# Side-chain swaps in a nanobody against VWA5A

The target is von Willebrand factor A domain-containing protein 5A from Otophysi, possibly a single domain of it.

Target sequence: MDPLLQLVSLLQLVSLQKASGCWELNASLAAVFGKTESEVANHRPAQVDGSVWATVLALIWLYACRSDDQVEWQFVAMKAASWIRSQKPEGLSQCVSDGNVLLGGQVTEGMLGI

Starting nanobody, numbered sequentially rather than by an antibody scheme: QVQLVESGGGLVQAGGSLRLSCTASGYSLNLLAMAWYRQAPGKERELVAAIFSTGRIKYADSVKGRFTISRDNTKNTVSLQMDSLKPEDTAVYYCNAIYLNSGTGRFERFWGQGTQVTVSS

Structure prediction before any mutation:
Amino acid sequence: MDPLLQLVSLLQLVSLQKASGCWELNASLAAVFGKTESEVANHRPAQVDGSVWATVLALIWLYACRSDDQVEWQFVAMKAASWIRSQKPEGLSQCVSDGNVLLGGQVTEGMLGI
Amino acid sequence: QVQLVESGGGLVQAGGSLRLSCTASGYSLNLLAMAWYRQAPGKERELVAAIFSTGRIKYADSVKGRFTISRDNTKNTVSLQMDSLKPEDTAVYYCNAIYLNSGTGRFERFWGQGTQVTVSS
Repeated sequence: MDPLLQLVSLLQLVSLQKASGCWELNASLAAVFGKTESEVANHRPAQVDGSVWATVLALIWLYACRSDDQVEWQFVAMKAASWIRSQKPEGLSQCVSDGNVLLGGQVTEGMLGI
Repeated sequence: QVQLVESGGGLVQAGGSLRLSCTASGYSLNLLAMAWYRQAPGKERELVAAIFSTGRIKYADSVKGRFTISRDNTKNTVSLQMDSLKPEDTAVYYCNAIYLNSGTGRFERFWGQGTQVTVSS
């Protein structure tokens, strides 16, 4: 990926994170993943809340696509993982599995801290 | 739609200086980044310098300490001050901008037409 697009994508993801640590599913977030909002929404497991889905996807993207600059986003990822744990979500294993398929990642719940 | 207009290229002797300028029109508030790329004959286009809406700046290693990127947000203008020029800096320099299209949710990338910089030995 071109260096300019790499950094723009990361800065955009960080700017979209809510103070609580989650992301909302919308077109701006989907653009970070190189997807449309519909592509992202259509892959969401039925039992998973939209904000949990969006936040798991953001974590997968960071760990799978941005491992080389982890110091830039590790605090962001810690807030997101903490938020997910606080939600006690249903279907988290399926969410991580489906998110890996959508984004082309191979990350585990353990790697994400959730 | 965003249009980018470059100026400031030309011929200069080694050790000299040039200042490139690029003005974006059409969208003044949604630019996420502006950058300069360059392409020498037979080579791939490469990033030279970038400035982000956050204020973060990035340079290619080959130009650090010699080139300075700056942005005037009131005029949607990005500039590249190029000092201590070398023959290896000879290339077409392209302005580039990244914009988030709020209607589609996709990043869009816009290029200028390019401006020739030639550094004679």

Every structure and binding effect described here is a computational prediction, not a measurement.

## Trial 1

Ala33, in the binder's CDR1, only grazes target Leu4 and Val8. What does the swap A33K do?

Prediction: It is computed to be strongly unfavorable, and the starting design remains the baseline. No reliable bound arrangement emerges. A long, charged lysine probably fits poorly beside these hydrophobic residues.

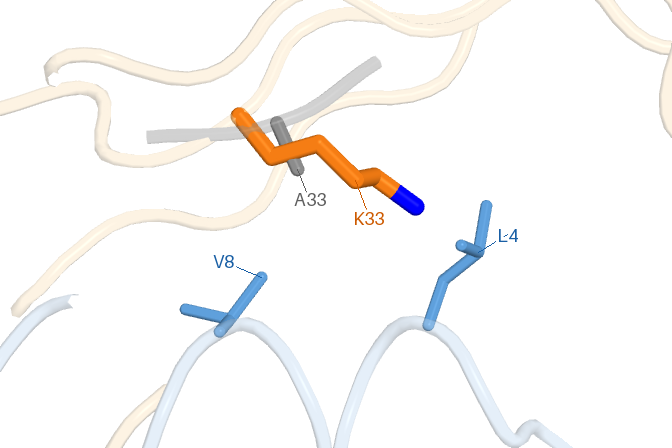
A33K near target Leu4 and Val8, with the old side chain gray, the new one orange and target residues blue. The close-ups each come from a single predicted structure, whose polar contacts are dashed; some don't hold up in repeat predictions, and the text doesn't count them.

## Trial 2

In the binder's CDR3, Arg106 has no steady target contact, while Phe107 rests against target Val8, Ser9 and Val32. How do R106K and F107P fare together?

Prediction: The variant is less likely to bind, by the model, and is dropped. It cannot be placed confidently on the target. Trading an aromatic contact for backbone-restricting proline is the likelier cause, though neither swap is tested alone.

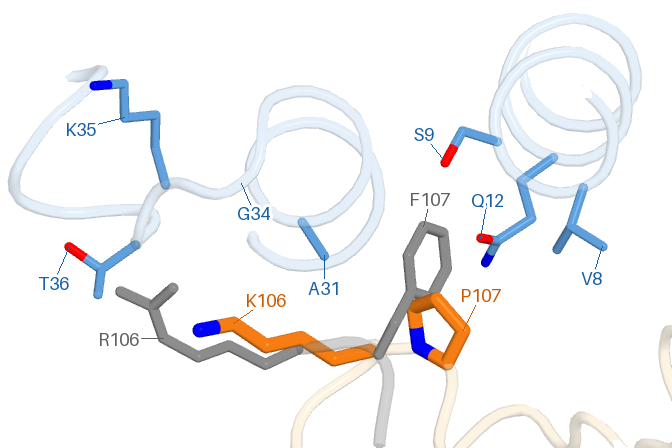
F107P and R106K, with target residues including Val8, Ser9, Gln12 and Ala31.

## Trial 3

Phe52, in the binder's CDR2, lies against Leu4, Leu7, Val8 and Leu11 on a target helix. What follows from F52L?

Prediction: The swap is computed to be favorable and enters the baseline. Leu52 touches only target Leu7 and Leu11, so added contact does not explain the gain. A smaller hydrophobic side chain may sit more comfortably against this helix.

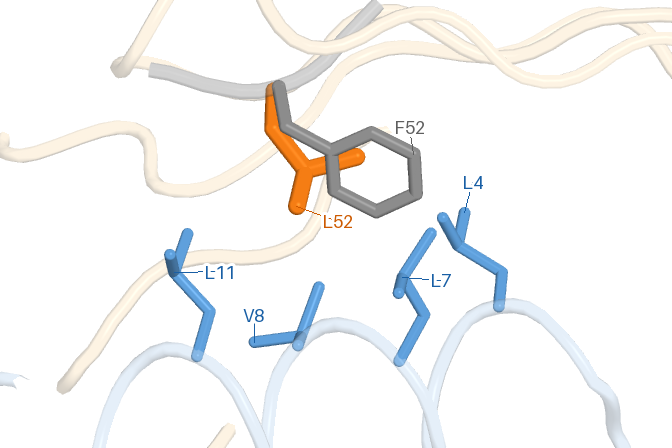
F52L beside target Leu4, Leu7, Val8 and Leu11.

## Trial 4

Binder Lys58 meets target Leu7, binder Leu100 brushes target Gln12, Ser28 and Ala31, and binder Arg109 forms a salt bridge with target Asp2. What happens with K58W, L100N and R109H?

Prediction: By the model, binding becomes less likely, so the baseline stands. Trp58 reaches target Pro3 as well as Leu7, and Asn100 hydrogen-bonds to target Ser28, but His109 has no steady partner. The lost salt bridge may outweigh these additions.

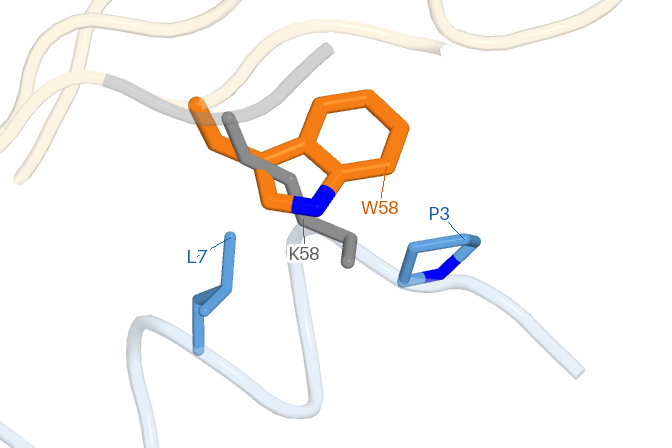
K58W beside target Pro3 and Leu7.

## Trial 5

Binder Leu32 touches target Val8, while target Leu4 meets binder Ala50 and, faintly, binder Asn96. How does the design respond to L32Y, A50Y and N96L?

Prediction: The set is computed to be unfavorable and is not kept. Tyr32 and Leu96 preserve the old contacts, and Tyr50 adds target Leu7. However, binder Tyr37 loses target Asp2 and Leu4, and binder Lys58 loses target Leu7. The added bulk may displace these neighbors.

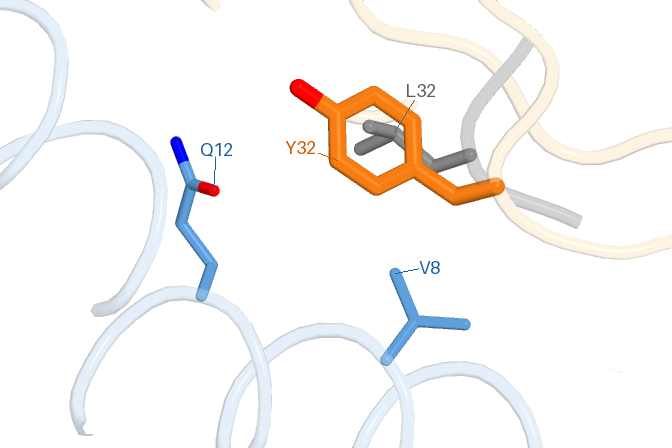
L32Y with target Val8 and Gln12.

## Trial 6

Binder Asn96 skims target Leu4, and binder Gly103 makes no lasting contact. What is the effect of N96D and G103E?

Prediction: This variant is more likely to bind, by the model, and becomes the baseline. Neither new side chain gains a contact. Elsewhere, binder Ala35 meets target Leu4, binder Tyr37 hydrogen-bonds to that leucine's backbone, and binder Leu100 settles against target Gln12. The benefit may be indirect and cannot be assigned to either swap.

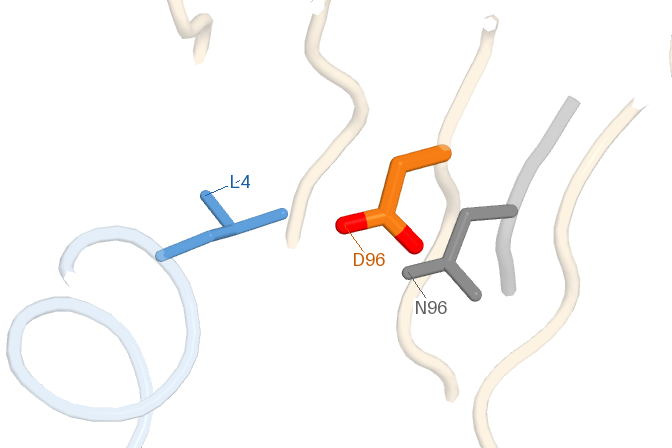
N96D near target Leu4.

## Trial 7

In the binder's CDR3, Tyr99 has no steady partner, Gly105 grazes target Ser28 and Ala31, and Phe107 covers target Leu5, Val8, Ser9 and Gln12. What do Y99R, G105Y and F107W do?

Prediction: Together they are computed to be favorable, and all are carried forward. Tyr105 lies against target Ala27 and Ser28. Trp107 retains target Leu5, Val8 and Ser9 and hydrogen-bonds to the backbone of target Ala31, which binder Leu100 now also touches. Arg99 makes no steady contact. Tyrosine's broad surface and tryptophan's ring NH, a donor that phenylalanine lacks, plausibly contribute.

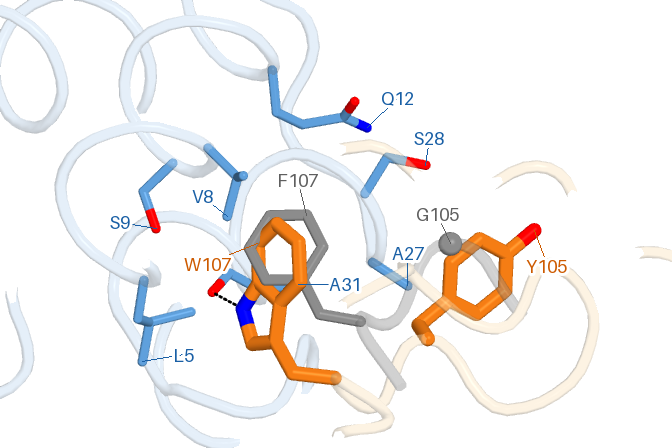
F107W and G105Y with target Leu5, Val8, Ser9, Gln12, Ala27, Ser28 and Ala31.

## Trial 8

Binder Thr54 touches target Leu11, and binder Arg109 pairs with target Asp2. How do T54S and R109D fare?

Prediction: Binding is far less likely, by the model, and both swaps are discarded. No dependable complex is found. Replacing a salt bridge with neighboring negative charges is the probable cause, although losing threonine's methyl group could also matter.

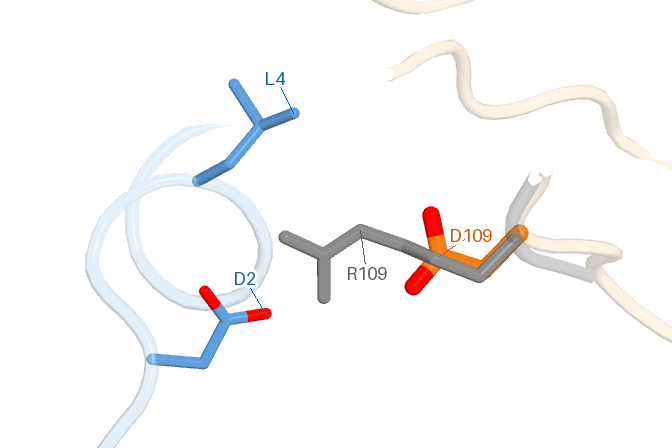
R109D with target Asp2 and Leu4, the variant laid onto the earlier design's pose.

## Trial 9

Binder Leu52 sits against target Leu7 and Leu11, while binder Asp96 just reaches target Leu4. What comes of L52D with D96Y?

Prediction: The pair is computed to be unfavorable, leaving the baseline unchanged. Tyr96 contacts target Leu4 and hydrogen-bonds to target Asp2, but Asp52 keeps only target Leu11. Binder Tyr37, Thr54 and Ile98 also give up contacts. A charge on the hydrophobic helix face may cost more than the tyrosine provides.

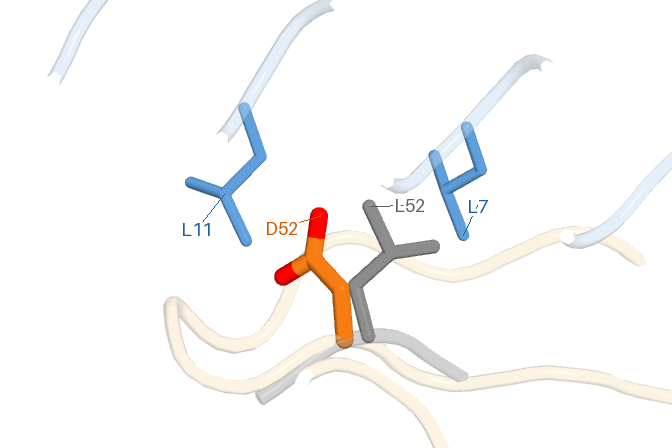
L52D beside target Leu7 and Leu11.

## Trial 10

The baseline still has Leu52 against target Leu7 and Leu11. What does L52D do alone?

Prediction: It makes binding less likely, by the model, and is not kept. Asp52 touches both target leucines, but a carboxylate presumably pays to shed water there without finding a polar partner. Contacts also shift elsewhere, with target Gln12 meeting binder Leu32 and Trp107 instead of Leu100.

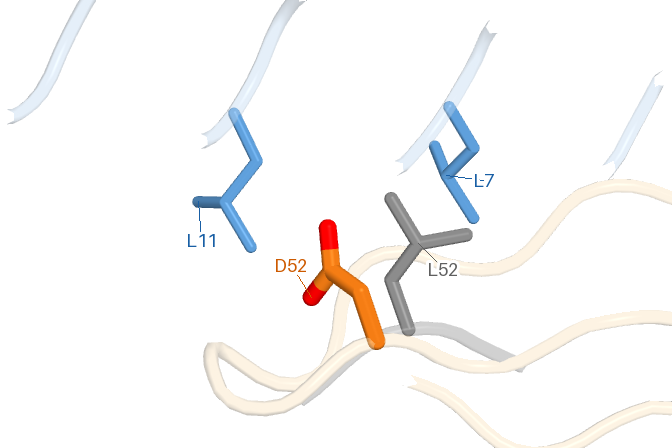
L52D as a single swap, with target Leu7 and Leu11.

## Trial 11

Binder Leu32 contacts target Val8, and binder Tyr105 spans target Ala27 and Ser28. What is the result of L32I and Y105L?

Prediction: The combination is computed to be strongly unfavorable and is set aside. Ile32 keeps target Val8, but Leu105 reaches only target Ala27. Binder Leu100 loses target Gln12 and Ala31, and binder Trp107 loses its hydrogen bond. Tyr105 may help position CDR3, though the swap at 32 could share the blame.

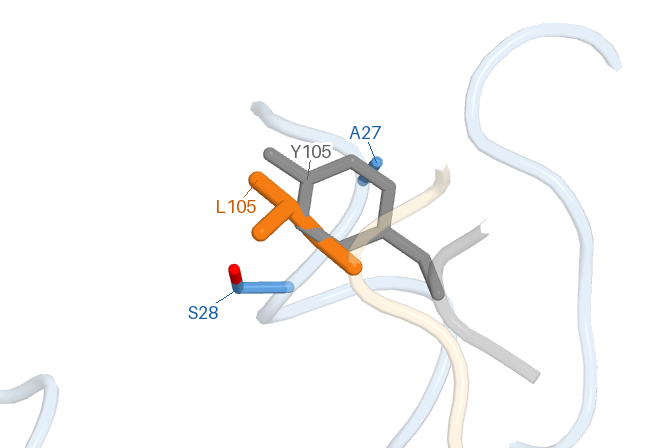
Y105L beside target Ala27 and Ser28.

## Trial 12

Binder Asp96 lightly touches target Leu4, and binder Tyr105 rests on target Ala27 and Ser28. How do D96F and Y105K compare with the baseline?

Prediction: The variant is much less likely to bind, by the model, so the baseline holds. Phe96 presses against target Leu4, while Lys105 touches target Ala27 and hydrogen-bonds to Ser28. Yet binder Ala35 and Tyr37 lose their hold on target Leu4. The new ring may crowd them out, and removing Tyr105 may add to the cost.

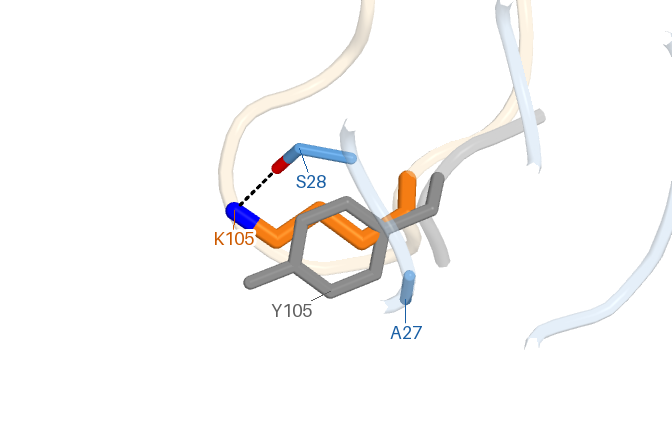
Y105K beside target Ala27 and Ser28.

## Trial 13

Binder Ala35 sits against target Leu4, and binder Ala50 skims target Leu4 and Leu7. What happens with A35V and A50W?

Prediction: These swaps are computed to be highly unfavorable and are dropped. The binder has no trustworthy placement. Both side chains grow, so the space around target Leu4 is probably overfilled.

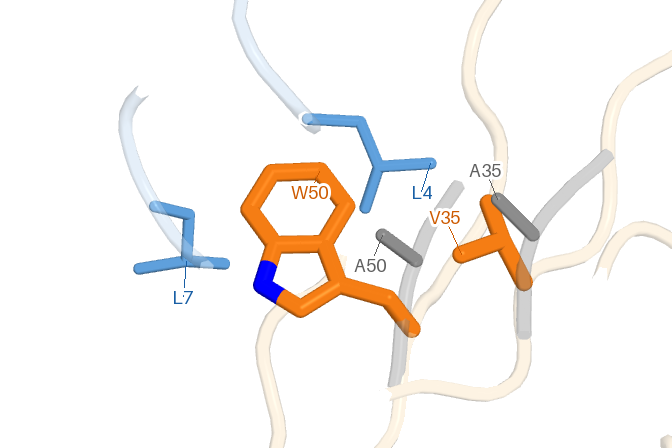
A50W and A35V with target Leu4 and Leu7.

## Trial 14

Binder Leu32 meets target Val8, and binder Leu52 meets target Leu7 and Leu11. What follows from L32F and L52N?

Prediction: By the model, this design is less likely to bind, and the baseline stays. Phe32 has no steady contact, and Asn52 retains only target Leu11. Binder Arg56 gains that leucine, but binder Ala33, Thr54 and Lys58 lose contacts along the helix. The original leucines seem better matched to its shape and nonpolar character.

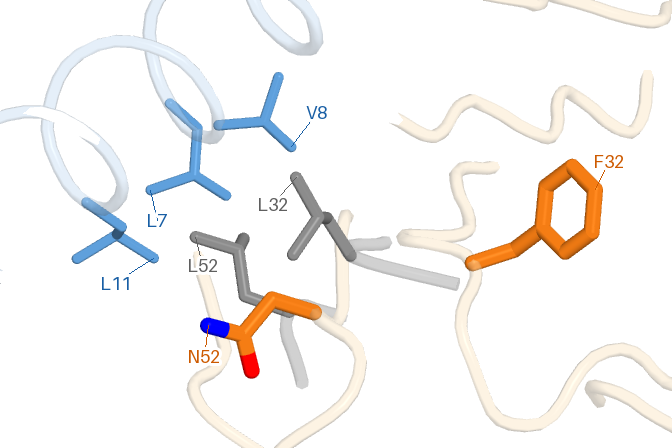
L52N and L32F with target Leu7, Val8 and Leu11.

## Trial 15

Binder Leu100 lies against target Gln12 and Ala31. What does L100D do?

Prediction: The swap is computed to be unfavorable and is not adopted. Asp100 makes no lasting contact. Binder Trp107 touches more of the target, but binder Thr54 and Tyr105 lose contacts, and binder Arg56 loses its salt bridge to target Glu72. Aspartate probably prefers water to the spot leucine fills.

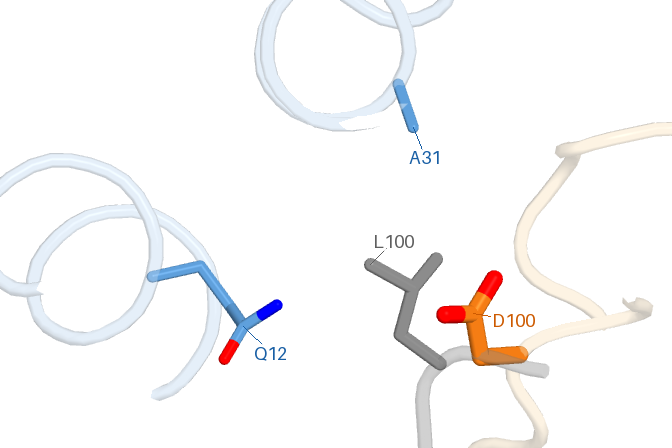
L100D near target Gln12 and Ala31.

## Trial 16

Binder Arg56 forms a salt bridge with target Glu72, and binder Asp96 grazes target Leu4. How does R56K fare alongside D96N, which restores the starting residue?

Prediction: Binding becomes more likely, by the model, and this is the new baseline. Lys56 keeps the salt bridge, Asn96 still grazes target Leu4, and binder Tyr37 loses its bond to that residue's backbone. These contacts do not explain the gain, but the result cautions against crediting Asp96 for trial 6.

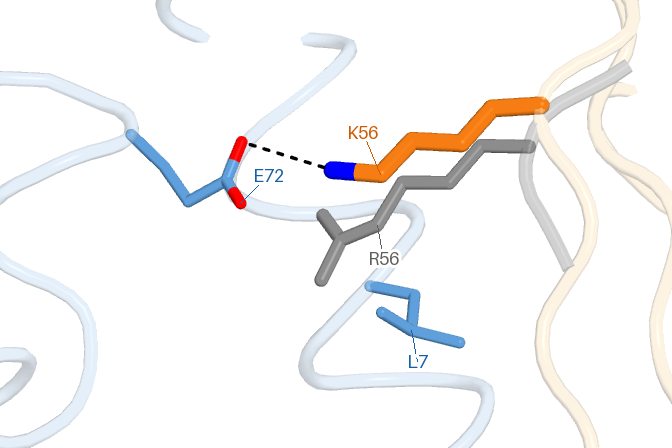
R56K with target Leu7 and Glu72.

## Trial 17

Binder Leu52 touches target Leu7 and Leu11, and binder Tyr105 covers target Ala27 and Ser28. What is the effect of L52M and Y105N?

Prediction: The pair is computed to be strongly unfavorable, and the baseline is retained. Met52 keeps both target leucines, whereas Asn105 holds only target Ala27. Binder Leu100 loses target Gln12 and Ala31, and binder Trp107 trades target Leu5 for Val32. The resemblance to trial 11 points toward the missing tyrosine, without isolating it.

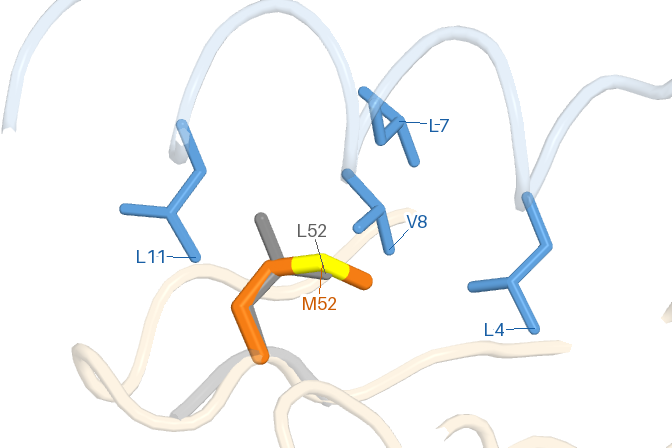
L52M beside target Leu4, Leu7, Val8 and Leu11.

## What the predictions favor

The best design comes from trial 16 and carries F52L, R56K, Y99R, G103E, G105Y and F107W. By the model, it is far more likely to bind than the starting nanobody, and its interface is confidently predicted.

Final sequence: QVQLVESGGGLVQAGGSLRLSCTASGYSLNLLAMAWYRQAPGKERELVAAILSTGKIKYADSVKGRFTISRDNTKNTVSLQMDSLKPEDTAVYYCNAIRLNSETYRWERFWGQGTQVTVSS

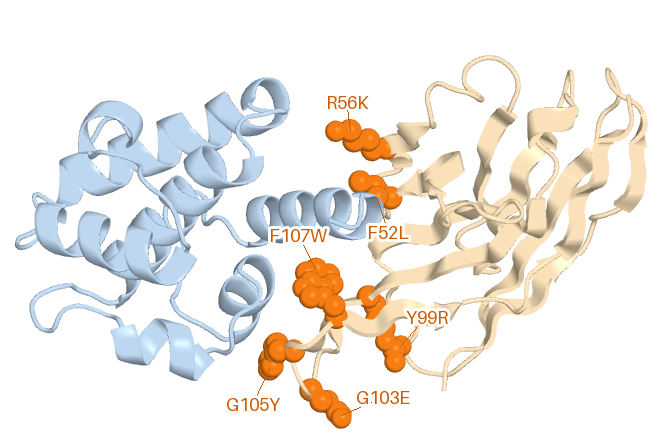
The whole final complex, with the target pale blue, the binder pale orange and side chains that differ from the start as orange spheres.

The predictions favor nonpolar cover of moderate size for the target's Leu4, Leu5, Leu7, Val8 and Leu11. Binder Leu32, Leu52 and Ile98 supply it, helped by Thr54 and Lys58, while alanines at 33, 35 and 50 appear to leave room for target Leu4.

In CDR3, they favor hydrophobic Leu100 against target Gln12 and Ala31, aromatic Tyr105 over target Ala27 and Ser28, and Trp107 lying on the first target helix while hydrogen-bonding to the backbone of target Ala31. The target's acidic residues take complementary partners: Asp2 pairs with binder Arg109 and Tyr37, and Glu72 with binder Lys56.

The predictions disfavor lysine at binder position 33 and aspartate at 52 or 100, each tested alone. Combined swaps also argue, less directly, against bulk around target Leu4, removing the rings at binder positions 105 and 107, and giving up the positive charge at 109.